# Reviewing a two-helix minibinder against GrpE

The binder covered a long, mostly helical surface of GrpE from Syntrophaceae. A strip of leucine, isoleucine, valine, alanine and phenylalanine side chains ran along much of this surface and gave way at one end to a cluster of charged residues. The starting design was a 64-residue minibinder that laid both of its helices along the strip.

Target sequence: MTEKEKKDQEDLAPESIEEGLYDELTGQDNAGQDAEFLKTQLELKEKEVAEHYNNYLRALADLENYKKRAARERADLVKYGHENLLRDFLPILDSLDRAMEAACGSDNMEAFQEGLALVRNQFLGCLEKYGVEPVAACGLDFDPNVHEAMLEVESDSHEDRQVVDEYQKGYLYQGRLLRPAKVSVCRRRK

Starting binder sequence: SLRTALVFLRMALSDSRRVRRQVRRFIRAVPPGSRIDRILRQADRGLTTLIAFLEVAIPFIRSN

Predicted complex (target, then binder):
């Protein structure tokens, strides 16, 4: 039970501000000890105020630093970073595709291959909701706007300048090219 | 071969973890509830699911 139950006064005389010691364990009253008790309580209160103010200043500085960093990162994301971030996803898709190719023909691994394809397609599906699309390549005419020809090949089942094989998938973001598909292109002898 | 598949799965796991850290950094930088916040959170969920699958699949394939 505290000896101070009153909503207390806000009016303090400036001269009563001293660095005193407050000892709650000895809160007994007599004339000389009342003055020393109040001086001690005032010193403890001033110390608490200084600590809270320093903590407030530190928190305010931390908040301002966070806001500045957040604003810079948002500006970078808008100007440069969202497309660069999406480009960082493409190697992941490539590694999954290559893992599926490498595991192809492993007879005891059909369930793994299906699970990998499912997870890869779920991951691409998340990106497609926000505008990432694969570039169509095999069986189409070569289009230098979205395909990069790595080599020319001869094929009896393709027409001249038609895409034959796809070595790396290309991707669009909201209609703009993130990366071209790397393909082989049919070359006719005539 | 399954050894070659493991190489690519480990690469995918490593890159997924790195990109997820980047995505989470950007989530903290953008306004909550914004369109970009929703995109980044969807990416985080997708990467987390992929990482969980790879963390199970890699040891399974190594033991076979």
């Amino acid at each position: 039970m505290t000896e101070k139950e009153k909503k207390d006064q806000e009016d303090l005389a400036p001269e009563s501000i001293e660095e005193g010691l407050y000892d709650e364990l000895t809160g007994q009253d007599n004339a000389g000890q009342d003055a020393e008790f109040l001086k001690t309580q005032l010193e403890l209160k001033e110390k608490e105020v200084a600590e809270h103010y320093n903590n407030y200043l530190r928190a305010l500085a931390d908040l301002e630093n966070y806001k500045k960093r957040a604003a810079r990162e948002r500006a970078d994301l808008v100007k440069y970073g969202h497309e660069n971030l999406l480009r960082d996803f493409l190697p992941i898709l490539d590694s999954l595709d290559r893992a599926m190719e490498a595991a192809c023909g492993s007879d005891n691994m059909e369930a793994f291959q299906e699970g990998l394809a499912l997870v890869r397609n779920q991951f691409l599906g998340c990106l497609e909701k926000y505008g990432v699309e694969p570039v169509a390549a095999c069986g189409l005419d070569f289009d230098p706007n979205v395909h990069e020809a790595m080599l020319e090949v001869e094929s009896d089942s393709h027409e001249d300048r038609q895409v034959v094989d796809e070595y790396q998938k290309g991707y669009l973001y909201q209609g703009r090219l993130l990366r071209p598909a790397k393909v082989s292109v049919c070359r006719r002898r005539k | 071969s399954l050894r070659t598949a493991l190489v690519f799965l480990r690469m995918a796991l490593s890159d997924s973890r790195r990109v997820r850290r980047q995505v989470r950094r950007f989530i903290r930088a953008v306004p909550p509830g914004s369109r970009i916040d929703r995109i980044l959170r969807q990416a985080d969920r997708g990467l987390t699911t992929l990482i969980a699958f790879l963390e199970v699949a890699i040891p399974f394939i190594r033991s076979n």

All structures and binding outcomes here were computed, and none had experimental support. At each step, a script made one or more replacements in the current lead, meaning the best binder design up to that point, and the result was compared with that lead.

## Step 1: D37->R

Engineered into the starting design, D37->R preserved predicted binding to the target. Neither aspartate nor arginine at this helix 2 position held a steady contact with GrpE, which probably explained why reversing the charge mattered so little. Elsewhere, binder F60 lost its contact with target M109 at no evident cost. The replacement was not kept.

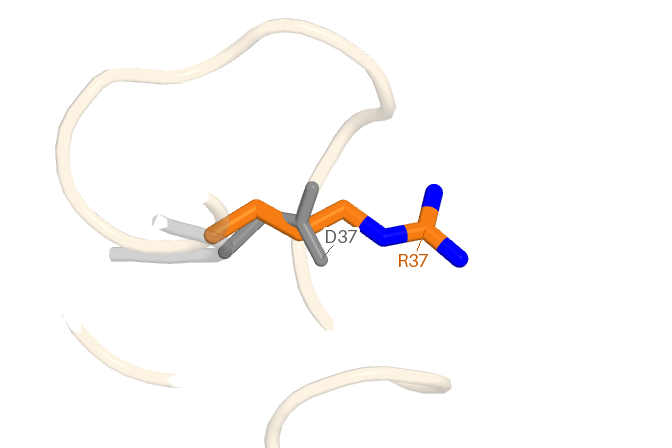
The D37->R site, with the old side chain in gray and the new one in orange; target residues, blue in close-ups, were too distant to be drawn. Here and below, any dashes link polar atoms that lie close in one sampled model; the discussion ignores those that don't recur across predictions.

## Step 2: F53->Q

The F53->Q replacement sharply reduced predicted affinity. On binder helix 2, F53 had rested against target F112, G115, L116 and V119, an apolar patch where the glycine left room for a ring. With glutamine, the binder could not be placed reliably on the target, so there were no new contacts to examine. A plausible cause was the cost of burying a polar amide among side chains that offered it no hydrogen bonds. F53 stayed.

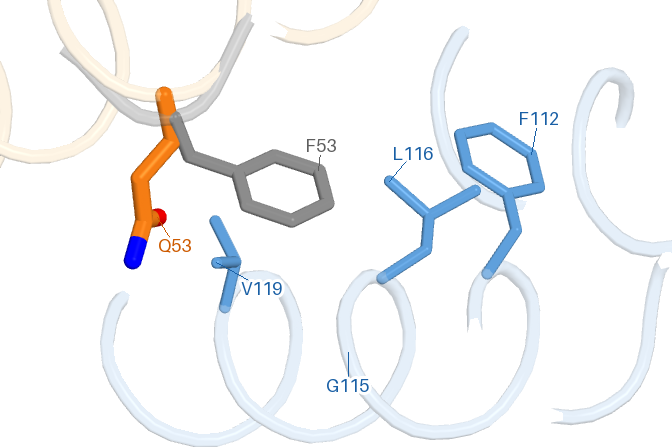
Binder replacement F53->Q beside target F112, G115, L116 and V119.

## Step 3: G46->A

G46->A, when placed in the current lead, shifted modelled binding favorably. The glycine in binder helix 2 had only grazed target F123 and C126, whereas alanine packed against F123. The added methyl group probably filled a small gap beside the aromatic ring. Alanine also favors a helix more than glycine does, so it may have steadied this part of the binder. This design became the current lead.

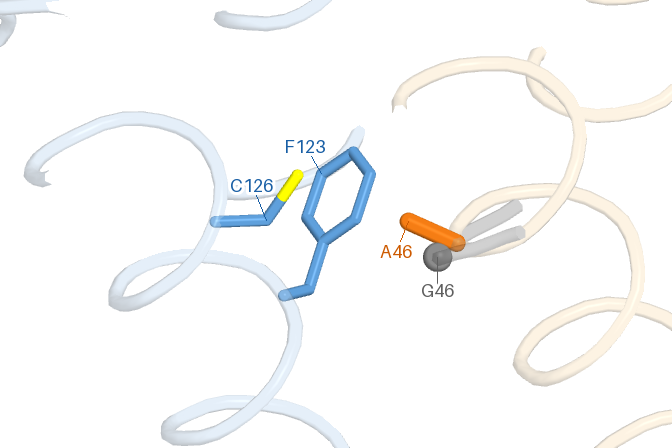
Binder replacement G46->A with target F123 and C126.

## Step 4: L9->Y

L9->Y pushed predicted binding steeply downward. The leucine on binder helix 1 had nestled among target A99, F112 and L116, and the tyrosine variant yielded no dependable model of the complex. Tyrosine is longer, has a rigid ring and ends in a hydroxyl, so it may have been both too bulky and too polar for this hydrophobic recess. The lead retained L9.

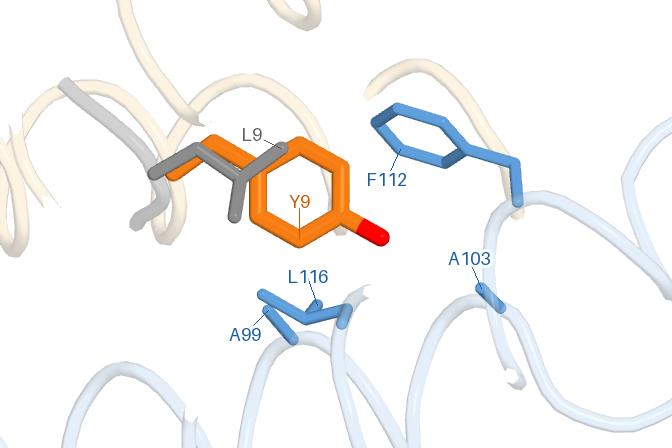
Binder replacement L9->Y among target A99, A103, F112 and L116.

## Step 5: S1->W and I61->Y

Introduced together into the current lead, S1->W and I61->Y greatly loosened computed binding. Binder S1, at the start of the chain, had formed a backbone-to-backbone hydrogen bond with target A102, while binder I61, near the end of helix 2, had leaned on target F112. The variant had no convincing bound arrangement. Either large aromatic group might have crowded this end of the interface, but their effects could not be separated. Both were discarded.

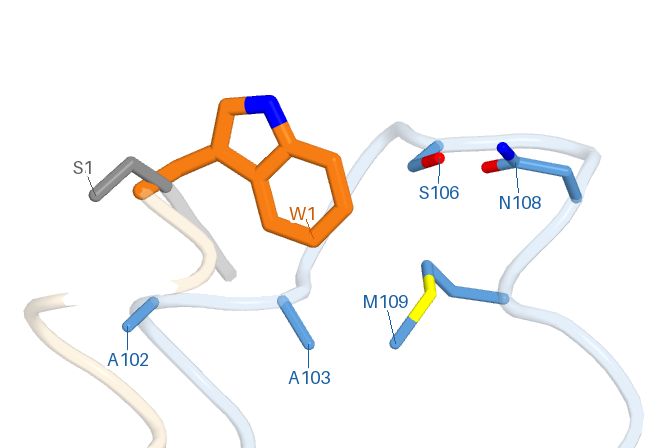
Binder replacement S1->W near target A102, A103, S106, N108 and M109.

## Step 6: F8->Y

The F8->Y replacement was roughly neutral for predicted affinity. Both rings lay against target S95, R98 and A99 from binder helix 1. This partly polar stretch of the target probably accommodated the extra hydroxyl without gaining anything from it. The lead kept F8.

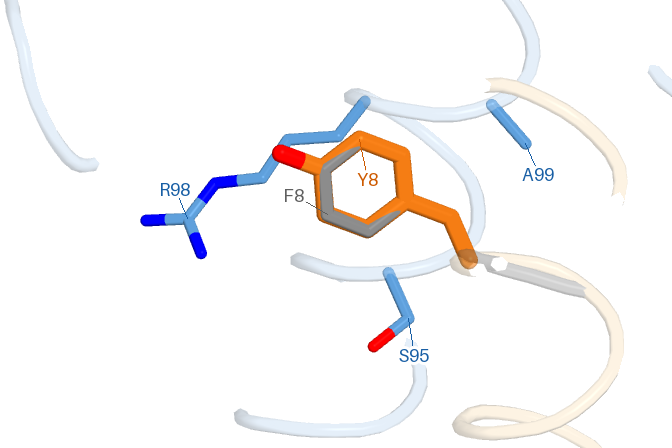
Binder replacement F8->Y against target S95, R98 and A99.

## Step 7: M11->L and F53->H

M11->L and F53->H, when placed in the current lead, caused a large unfavorable shift in predicted binding. Binder M11 on helix 1 had only brushed target S95, while binder F53 had covered target F112, G115, L116 and V119. No trustworthy placement emerged for the variant. Histidine was the likelier cause because, like glutamine in step 2, it brought polar atoms to an apolar patch, although neither replacement was tested alone. Neither was carried forward.

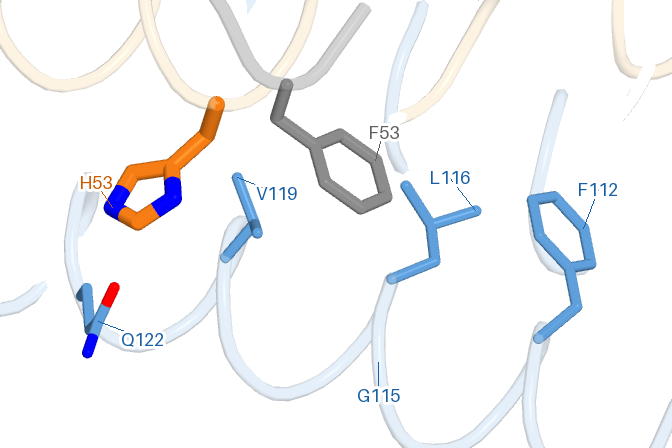
Binder replacement F53->H with target F112, G115, L116, V119 and Q122.

## Step 8: V23->I and A57->L

Together, V23->I and A57->L drove expected binding far downward. V23 on binder helix 1 had contacted target L85 and F89, and A57 on binder helix 2 had sat against target F112. Both replacements remained hydrophobic but added volume, and the complex could no longer be modelled with confidence. At least one site may have been too snug for a larger side chain, though the pair did not reveal which. The lead was unchanged.

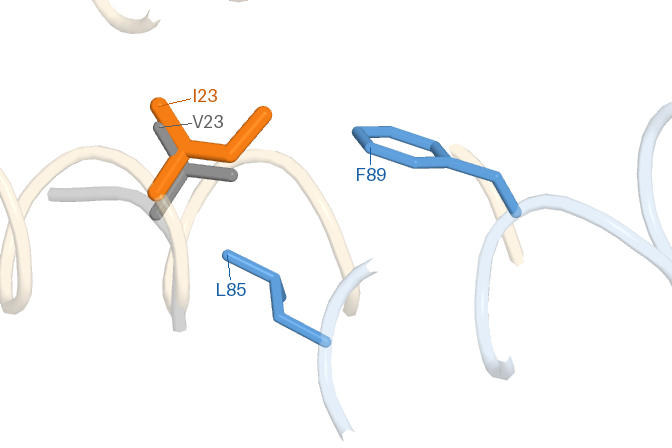
Binder replacement V23->I beside target L85 and F89.

## Step 9: F53->M

Built into the current lead, F53->M loosened predicted binding. Methionine kept the contacts with target G115 and V119 but lost those that phenylalanine had made with target F112 and L116. The binder still had a defined position, consistent with this patch tolerating apolar groups better than polar ones. The long, flexible chain may have fitted the site awkwardly, and the lost contacts were not necessarily the cause. F53 was retained.

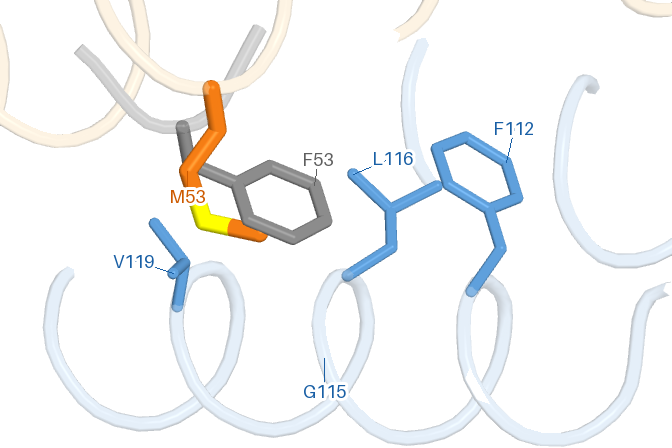
Binder replacement F53->M facing target F112, G115, L116 and V119.

## Step 10: L50->M

The L50->M replacement made little difference to computed affinity. In the current lead, this helix 2 leucine touched target L96 and V119. Methionine kept both and also reached target F123. The hydrophobic middle of the strip appeared to accept either side chain, with methionine's greater flexibility perhaps offsetting its extra reach. The lead kept L50.

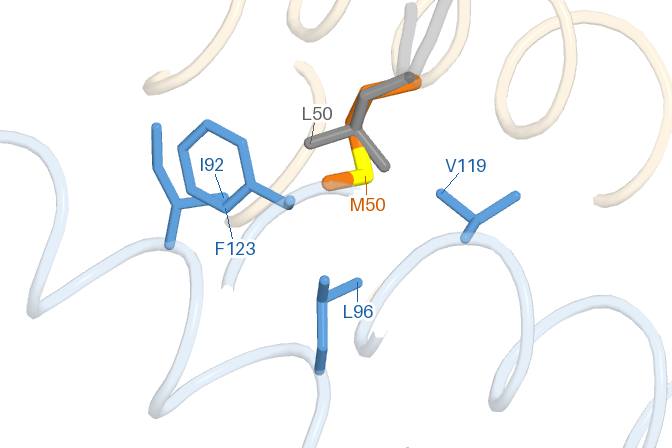
Binder replacement L50->M among target I92, L96, V119 and F123.

## Step 11: I36->E

I36->E, when placed in the current lead, moved predicted binding in a favorable direction. This isoleucine, early in binder helix 2, had touched target L77 in the starting design and lay against target H82 in the current lead. Glutamate made no steady target contact in this model, so the contacts did not explain the gain. One possibility was that a partly exposed position suited a charged, helix-friendly residue better than a branched hydrophobic one. E36 was carried forward alongside A46.

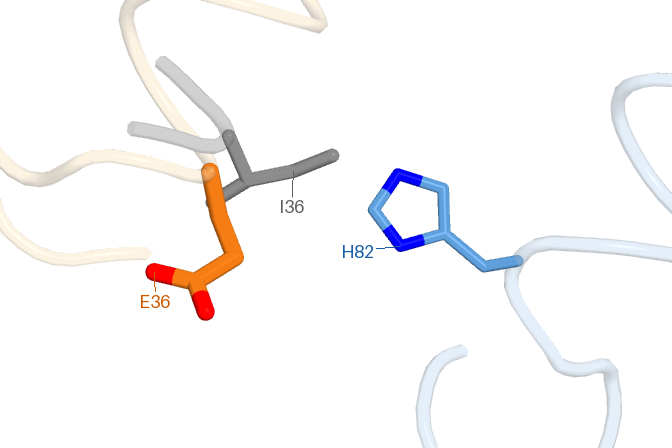
Binder replacement I36->E near target H82.

## Step 12: I39->R and A43->L

In combination, I39->R and A43->L pushed modelled binding upward. Both sat on binder helix 2. Arginine preserved the packing that isoleucine had made against target Y130 and added a hydrogen bond to that residue's backbone. Leucine kept alanine's contact with target F89 and extended to Y130 as well. Elsewhere, binder F26 gained a contact with target L85.

A polar anchor at the rim and fuller packing between the target's aromatic rings were both plausible contributors, but neither replacement could be credited alone. Both joined E36 and A46 in the current lead.

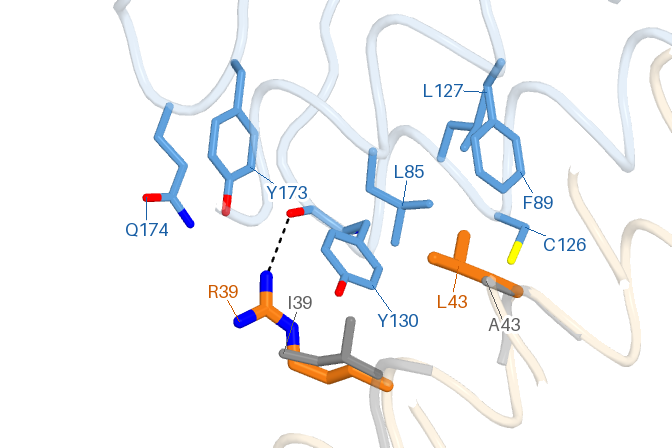
Binder replacements I39->R and A43->L with nearby target residues, including L85, F89, C126, L127 and Y130.

## Step 13: F8->Y

Engineered into the updated lead, F8->Y preserved predicted binding. As in step 6, tyrosine met the same target residues as phenylalanine: S95, R98 and A99. The intervening changes on binder helix 2 had apparently not altered this site's tolerance for either ring. The replacement was again left out.

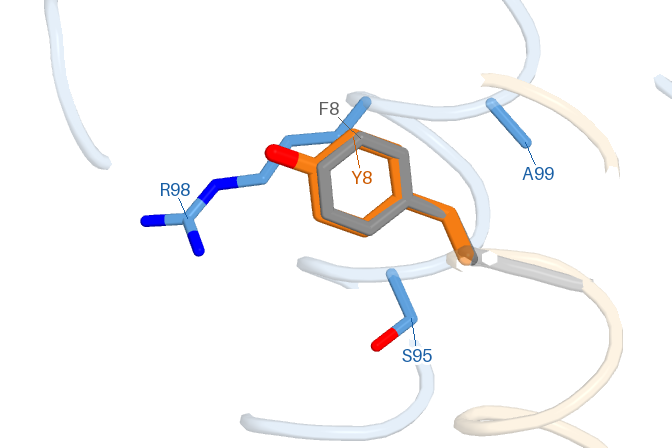
Binder replacement F8->Y alongside target S95, R98 and A99.

## Step 14: F53->L

The F53->L replacement reduced expected affinity. Leucine held on to target L116 and V119 but no longer reached F112 or G115. Distant contacts changed too: binder L2 lost target S106, binder R25 lost its salt bridge to target D76, and binder F26 exchanged target D76 for G81. These shifts suggested that a branched side chain in place of the flat ring seated the binder a little differently. Hydrophobicity alone did not seem sufficient here, and F53 stayed.

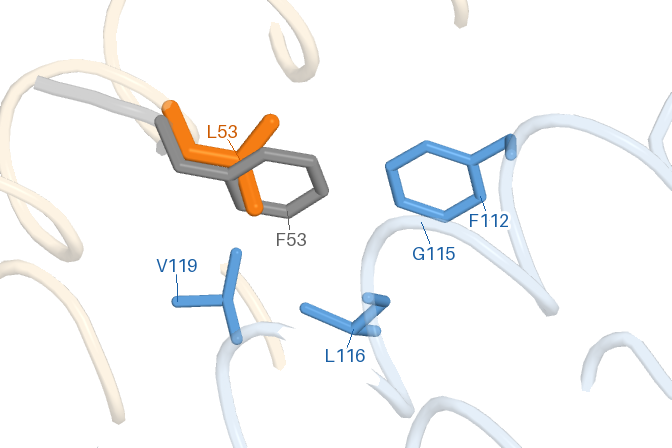
Binder replacement F53->L against target F112, G115, L116 and V119.

## Step 15: E36->D

E36->D, when placed in the current lead, left computed binding about where it was. By this stage, binder E36 both packed against target H82 and formed a hydrogen bond with it, while the shorter aspartate scarcely reached the histidine. A close approach of like charges between binder R28 and target R69 also disappeared. Either the changes offset each other or the hydrogen bond contributed little, as the gain without it in step 11 suggested. The lead kept E36.

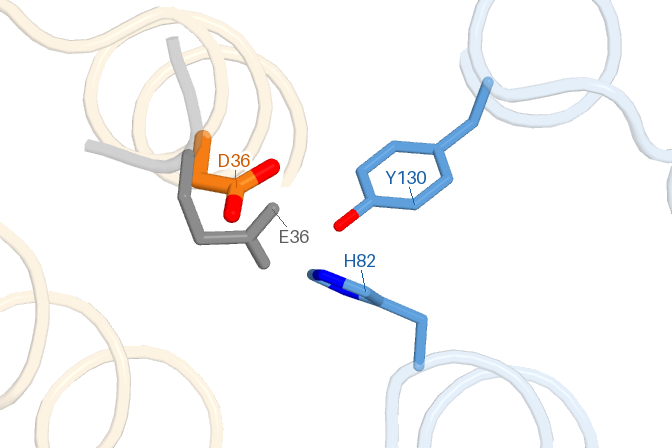
Binder replacement E36->D with target H82 and Y130.

## Step 16: L43->F

Basically, L43->F moved predicted binding neither up nor down. Phenylalanine retained leucine's contacts with target F89 and Y130 and added target C126 and L127. Meanwhile, target D76 lost its salt bridge with binder R25 and its packing with binder F26, and binder R28 was no longer close to the like-charged target R69. The site evidently had room for a ring, but local gains may have been balanced by losses along helix 1. L43 remained.

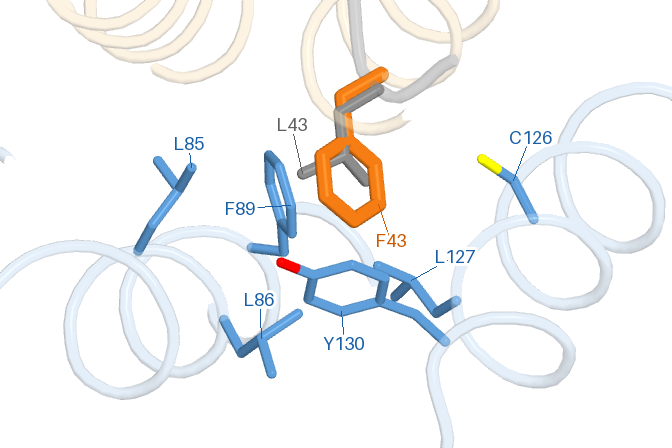
Binder replacement L43->F among target L85, L86, F89, C126, L127 and Y130.

## Step 17: F26->L

Introduced into the current lead, F26->L maintained modelled binding. The phenylalanine on binder helix 1 had spanned target D76, L77 and L85, whereas leucine touched only L85. The salt bridges from binder R25 to target D76 and from binder R28 to target E73 were lost, as was the potentially repulsive approach of R28 to target R69. So much change with so little effect suggested that this charged end of the interface was adaptable. The lead kept F26.

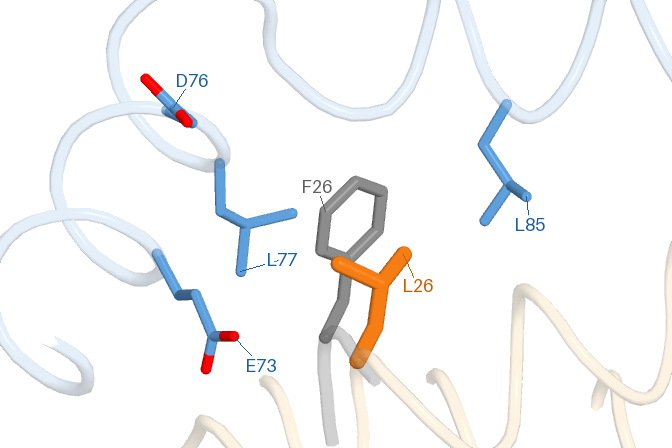
Binder replacement F26->L near target E73, D76, L77 and L85.

## Step 18: F53->A

The F53->A replacement was about neutral with respect to predicted affinity. Alanine touched only target V119, giving up the ring's contacts with target F112, G115 and L116. Binder F26 also lost target D76, and binder L50 lost target V119.

The contacts did not explain why alanine held up when methionine and leucine had not. Perhaps a small, helix-favoring residue avoided the penalties of an ill-fitting or polar side chain, so that leaving the space open cost less than filling it badly. With no gain predicted, F53 stayed.

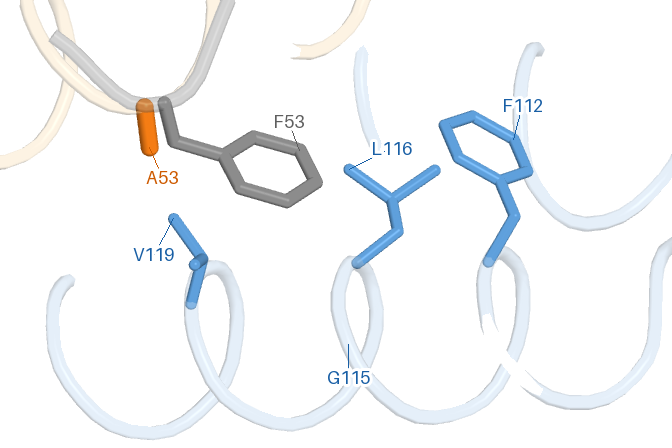
Binder replacement F53->A opposite target F112, G115, L116 and V119.

## The final design and what the predictions favored

The best design was the lead established in step 12, carrying I36->E, I39->R, A43->L and G46->A. Its predicted binding was far better than that of the starting design, and its interface was modelled with confidence.

Final binder sequence: SLRTALVFLRMALSDSRRVRRQVRRFIRAVPPGSREDRRLRQLDRALTTLIAFLEVAIPFIRSN

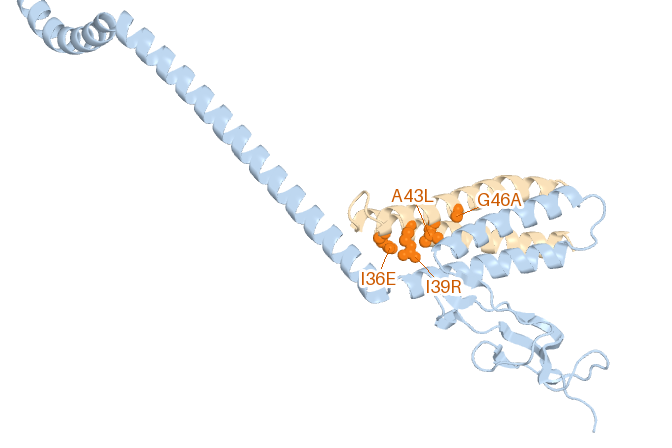
The whole final complex, with the target in pale blue, the binder in pale orange and the side chains that differed from the start as orange spheres.

The predictions favored a continuous apolar face matched to the shape of the target's strip. Binder helix 1 supplied A5, F8, L9, A12, V19 and V23, along the target surface from L85 to A103 and across to F112 and L116. Binder helix 2 supplied L43, A46, L47, L50, F53, A57 and I61, chiefly against target F89, L96 and the helix running from F112 to Y130. Several of these positions were never varied, so their role rested on modelled contacts alone.

On the binder, the preferred choices were alanine over glycine at 46, an acidic residue at 36, and arginine at 39 paired with leucine or phenylalanine at 43, beside target Y130. Position 8 accepted phenylalanine or tyrosine, position 26 phenylalanine or leucine, and position 50 leucine or methionine. Position 53 did best with phenylalanine or alanine, with no simple trend in size.

The predictions argued against tyrosine at binder position 9 and glutamine at 53, and less strongly against methionine or leucine at 53. They also strongly disfavored the pairs M11->L with F53->H, S1->W with I61->Y, and V23->I with A57->L. Every severe loss included a larger or more polar side chain facing target F112, which marked that neighborhood as the one to treat most cautiously. Across the interface, additional contacts alone were an unreliable guide to better predicted binding.